The target was an archaeal PsbP C-terminal domain-containing protein.

Target sequence: MKRYLALMCAVMVMGCITGGGKVVTNDGLKTFIYEDRGYKISYPAHWDESVDEKMFYGTNGMPALGIRESFLGDKDVSEQIQKIKDNFNDNESYIVRDTSEATYGGVTFERLDMSYQDETSTYESALFLTARGDYIYQFLYLAESPSSLEEAINTTLPTLQFTS

Starting nanobody, numbered sequentially along the chain: QVQLQESGGGLVQAGGSLRVSCAASGRTYLLPNYAWFRQAPGKEREFLAAMIGLRKKIYGDSVRGRFTISRDYAKNSVDLQLDGLRPEDTAVYYCAAMFFPDDVDKPELYSYWGQGTQVTVSS

All structures and binding outcomes described here were predicted by computer, and none was measured.

The first variant carried F100Y in CDR3, and I'd call it a loser for predicted binding compared with the starting design. The binder's Phe100 had rested against target Gly66, Ile67, Arg68, Gln138 and Leu140. Tyrosine added hydrogen bonds to the backbone of Gly66 and Ile67 but gave up the packing against Ile67 and Gln138. Those bonds may not have repaid the cost of burying a hydroxyl, and the starting design remained the baseline.

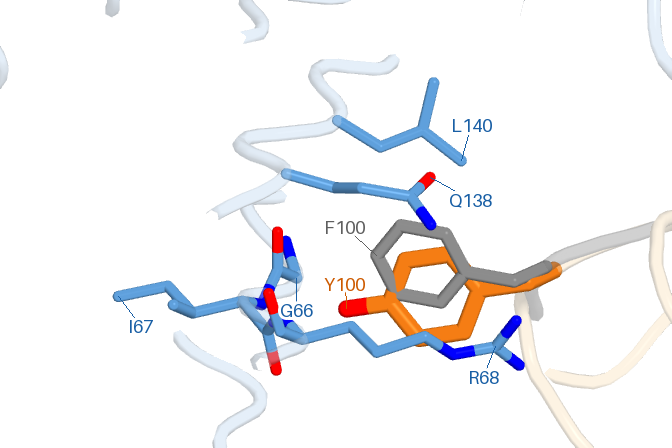
F100Y, with the old side chain in gray, the new one in orange, and target Gly66, Ile67, Arg68, Gln138 and Leu140 in blue. In every panel, a dashed line is a polar contact in that particular model; only those that persist from model to model count as bonds in the text.

The binder was next altered by S111D, also in CDR3, and its predicted grip on the target tightened. Ser111 had lain against target Glu53, whereas the aspartate formed a salt bridge with target Arg68, which was already paired with the binder's Asp102. Elsewhere, binder Asn33, Arg55 and Pro101 gained hydrogen bonds to target Asn91, Glu92 and Asn87, respectively, while binder Tyr29 and Leu54 lost some contacts. The extra charge pairing was the likely benefit, although these wider adjustments may have contributed. This variant became the baseline.

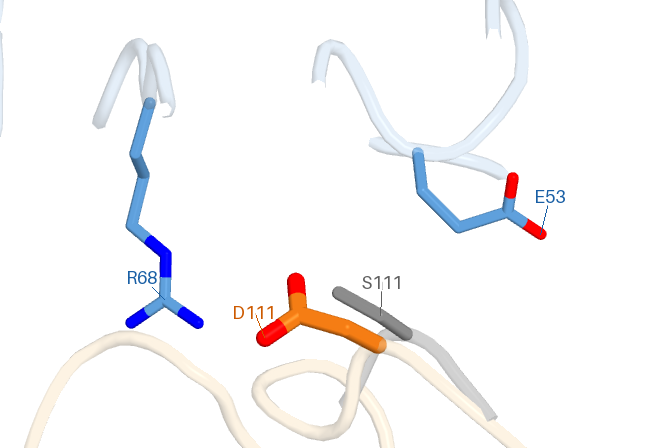
S111D beside target Glu53 and Arg68.

There was reason to expect that Y29D, in CDR1, made binding neither stronger nor weaker. The tyrosine had touched target Met62 and hydrogen-bonded to the backbone of target Gly61. Aspartate kept a main-chain bond to target Tyr116 and found a new bond to target Tyr123, but sat near the like charge of target Asp118. Meanwhile, binder Arg27 traded its packing on target Tyr57 for bonds to the backbone of target Asn60 and Gly61, and binder Arg55 lost its salt bridge. Gains and losses seemed to cancel, and the mutation was not kept.

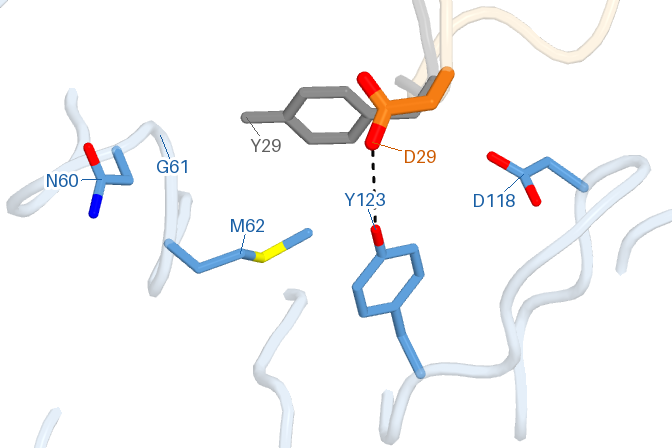
Y29D among target Asn60, Gly61, Met62, Asp118 and Tyr123.

I'd call F99W, in CDR3, neutral for modelled binding. Phe99 had covered a largely hydrophobic patch on the target's strands, made of Met55, Gly66, Leu140 and Leu142. Tryptophan retained those contacts and extended to target Ala64 and Leu65. The patch apparently had room for a larger ring, but phenylalanine may already have supplied most of the useful burial, and it stayed in the baseline.

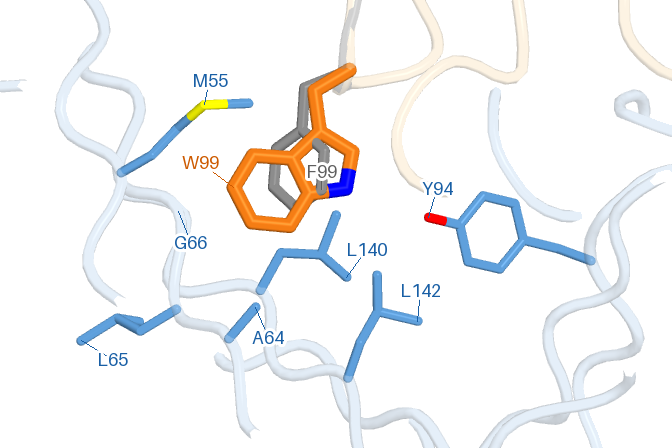
F99W with target Met55, Ala64, Leu65, Gly66, Tyr94, Leu140 and Leu142.

When CDR3 was altered by D103Y, the binder's computed grip loosened greatly. Asp103 had formed a salt bridge with Lys83 on a target helix, and tyrosine instead leaned on the neighbouring Ile84. The whole binder shifted, losing the hydrogen bonds to target Asn87, Asn91 and Glu92 that had appeared with S111D. I suspect the bulky ring could not be accommodated in the original orientation. The variant was dropped.

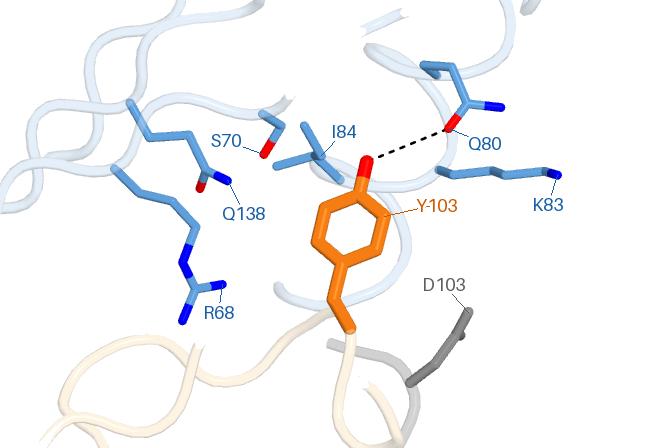
D103Y near target Arg68, Ser70, Gln80, Lys83, Ile84 and Gln138.

The prediction for F100Q, in CDR3, was weaker binding. Glutamine still reached target Arg68 and Leu140, but lost the ring's contacts with target Gly66, Ile67 and Gln138, and the adjacent binder Pro101 lost its bond to target Asn87. Taken with the tyrosine result, this suggested that the site preferred a flat, wholly nonpolar side chain. Phe100 was retained.

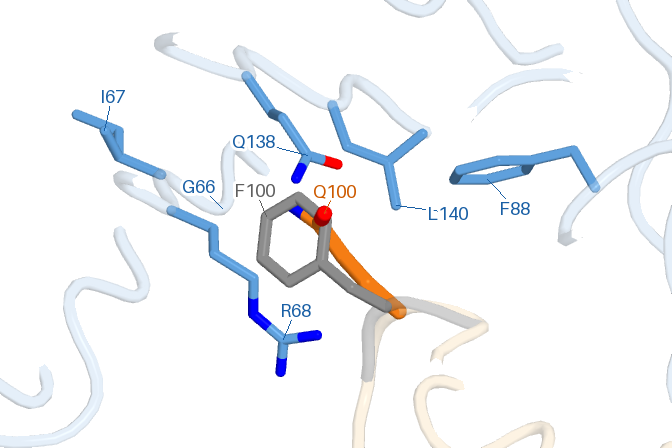
F100Q against target Gly66, Ile67, Arg68, Phe88, Gln138 and Leu140.

I'd call L54I, in CDR2, a draw for predicted binding. Leucine had packed against Asp118 in a target loop, while isoleucine only grazed that loop and the one bearing target Glu92 and Ser93. Binder Leu30 picked up a contact with target Ala64. An aliphatic side chain probably gained little from such polar surroundings in either form, and the baseline was unchanged.

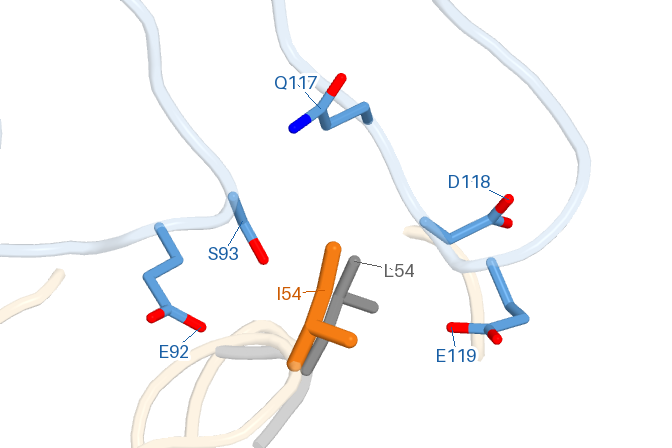
L54I with target Glu92, Ser93, Gln117, Asp118 and Glu119.

The binder was then altered by D102I in CDR3, and its modelled hold became far weaker. Asp102 had made a salt bridge with target Arg68 and a hydrogen bond to target Asn87. Isoleucine could make neither and merely brushed target Asn87 and Gln138, and the binder moved on the target. A branched, greasy side chain seemed poorly suited to this polar spot, so it was not carried forward.

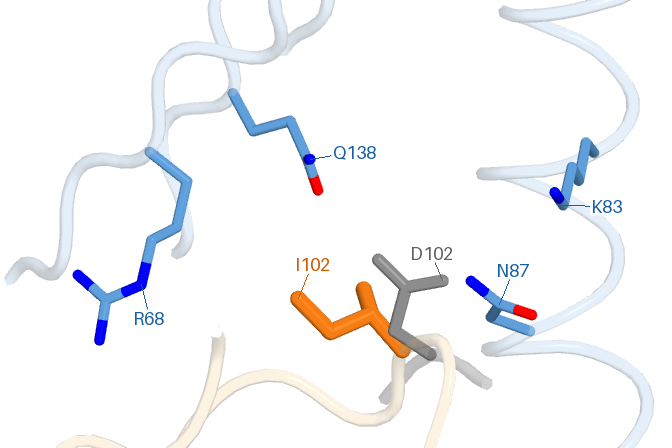
D102I amid target Arg68, Lys83, Asn87 and Gln138.

There was reason to expect that I52R, in CDR2, made binding stronger. Ile52 had scarcely reached target Asn91 and Glu92. The longer arginine donated a hydrogen bond to the backbone of target Asp90, where a helix gave way to a loop. Exposed carbonyls at a helix end are good partners for a positive side chain, which plausibly explained the gain. The mutation joined S111D in the new baseline.

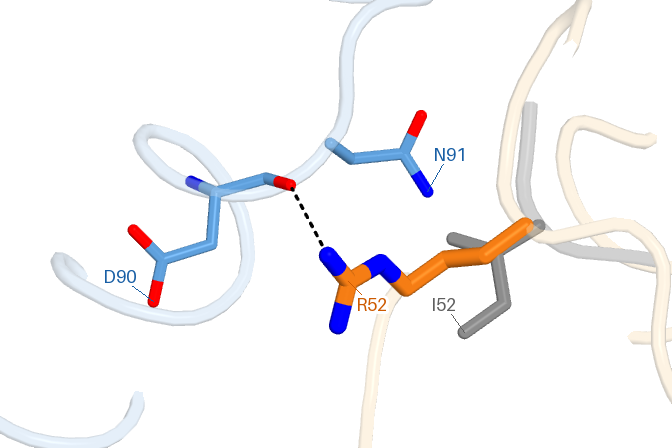
I52R next to target Asp90 and Asn91.

Against that baseline, I'd call P101I in CDR3 a loss for predicted binding. Proline had nestled among target Asn87, Phe88, Asn91 and Tyr94, with its backbone hydrogen-bonded to Asn87. Isoleucine touched the same residues but lost that bond. The bonds from binder Asp102 to target Asn87 and from binder Leu31 to target Tyr116 also disappeared, as did the packing of binder Arg55 against target Glu92. The rigid proline ring may have held the loop in a favourable shape, and it was kept.

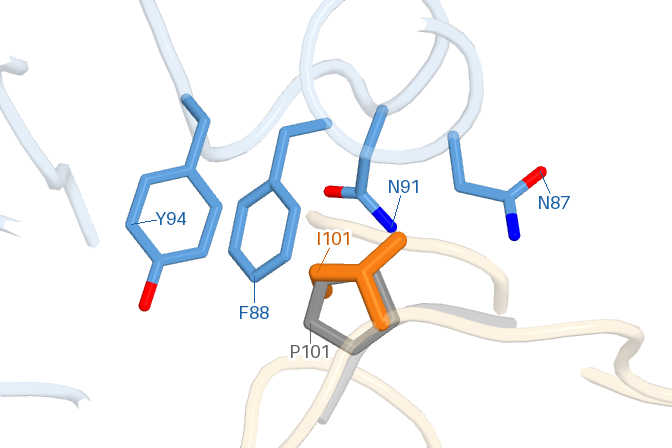
P101I among target Asn87, Phe88, Asn91 and Tyr94.

Altering CDR3 by D102S left the predicted grip about as it was. In this baseline, the aspartate had formed salt bridges with target Arg68 and Lys83 and a hydrogen bond to target Asn87. Serine offered only a hydrogen bond to Arg68, yet that appeared sufficient. Set beside the isoleucine result, this implied that being small and polar mattered more here than carrying a charge. The baseline kept Asp102.

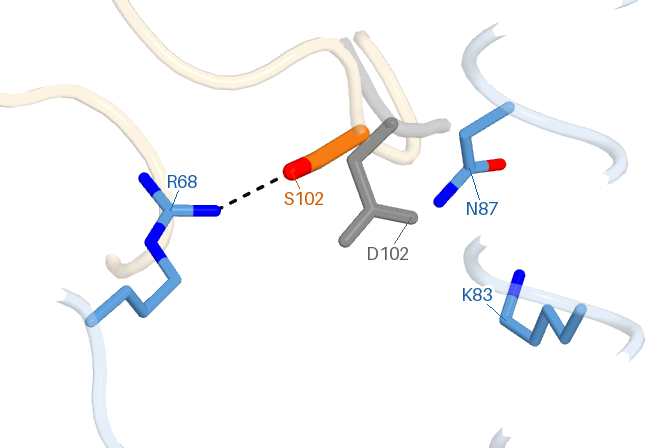
D102S with target Arg68, Lys83 and Asn87.

At the next CDR3 position, D103T was expected to make binding neither stronger nor weaker. The salt bridge to target Lys83 vanished, and threonine made only glancing contact with target Asn87. That bridge therefore looked dispensable, perhaps because binder Asp102 could also reach Lys83 in this baseline. The earlier tyrosine result probably owed more to bulk than to lost charge. Threonine was not adopted.

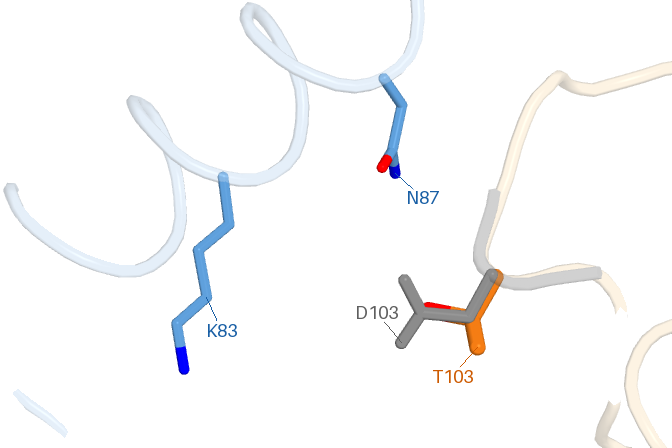
D103T beside target Lys83 and Asn87.

I'd call L31N, in CDR1, neutral for computed binding. Leu31 had engaged target Tyr116 through a main-chain hydrogen bond, and asparagine was left just skimming that residue. New contacts from binder Gln1 to target Tyr57 and from binder Leu30 to target Ala64 may have compensated. The baseline stood.

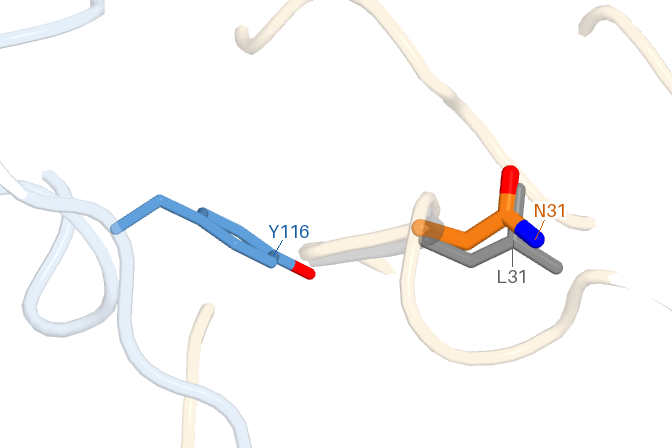
L31N alongside target Tyr116.

The same CDR1 position was altered by L31F, and the modelled grip stayed much the same. Phenylalanine exchanged the main-chain bond to target Tyr116 for packing against target Met55. Binder Tyr29 lost its bond to target Gly61, and binder Asp111 lost its salt bridge with target Arg68. The new hydrophobic contact may have offset some of this, but the contacts did not fully explain why those losses cost so little. Leu31 remained.

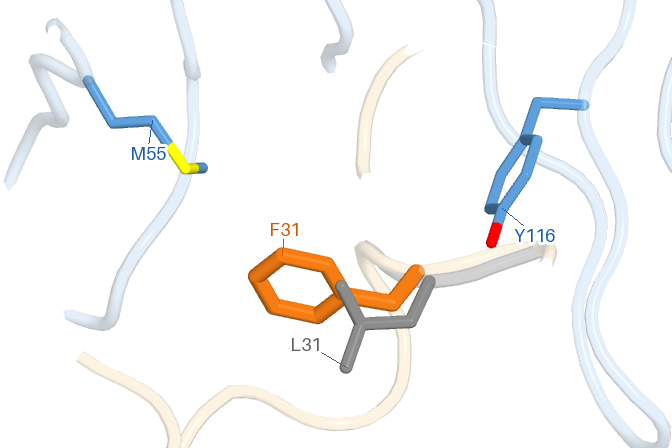
L31F with target Met55 and Tyr116.

There was reason to expect that R55K, in CDR2, left binding essentially unchanged. Lysine preserved the arginine's packing and main-chain hydrogen bond with target Glu92, though not its salt bridge. Charge pairs on surface loops often contribute little because water competes for them, which may have been the case here. The baseline retained arginine.

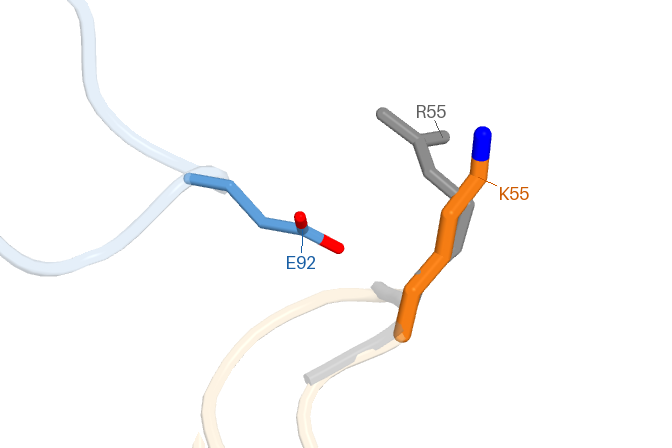
R55K next to target Glu92.

I'd call G53L, in CDR2, a heavy loser for predicted binding. Gly53 had made only faint contact with target Asn91, Glu92 and Ser93. With leucine there, the binder could not be placed reliably on the target, so there were no new contacts to interpret. The side chain may have crowded the target loop, or CDR2 may have needed a backbone conformation that only glycine adopts easily. The mutation was discarded.

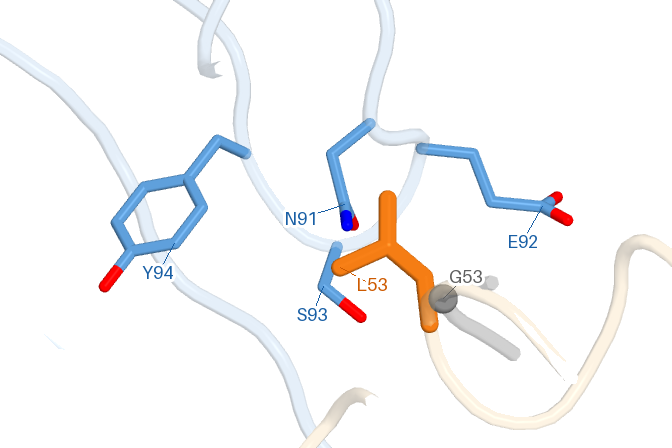
G53L, overlaid on the baseline's pose, with target Asn91, Glu92, Ser93 and Tyr94.

The best design overall was I52R/S111D, which had a confidently modelled interface and was predicted to bind far better than the starting nanobody.

Final sequence: QVQLQESGGGLVQAGGSLRVSCAASGRTYLLPNYAWFRQAPGKEREFLAAMRGLRKKIYGDSVRGRFTISRDYAKNSVDLQLDGLRPEDTAVYYCAAMFFPDDVDKPELYDYWGQGTQVTVSS

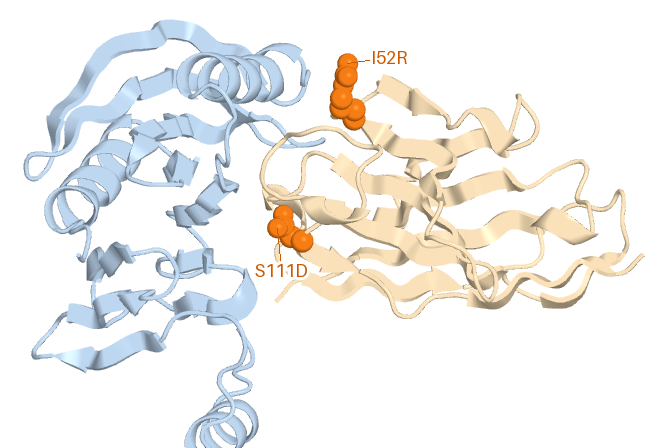
The final complex, with the target in pale blue, the binder in pale orange and the I52R/S111D side chains as orange spheres.

For this target, the predictions favoured an interface built around the binder's CDR3. That meant an aromatic ring at 99 over target Met55, Leu140 and Leu142, phenylalanine at 100 against the strand bearing target Gly66 to Arg68, and proline at 101 against target Asn87 and Phe88. Around this core, they favoured a small polar residue at binder position 102 and aspartate at 111, both facing target Arg68, together with arginine at 52 in CDR2, reaching the backbone of target Asp90.

Binder positions 29, 31, 54 and 55 tolerated the substitutions tried without improving, as did 103 with threonine, so neither an added contact nor a lost salt bridge necessarily changed predicted binding. The predictions argued against adding polarity at binder position 100, replacing the proline at 101, or placing a hydrophobic side chain at 102. They also strongly disfavoured bulk at 103 or in place of the binder's Gly53, changes that, like isoleucine at 102, unsettled how the nanobody sat on the target.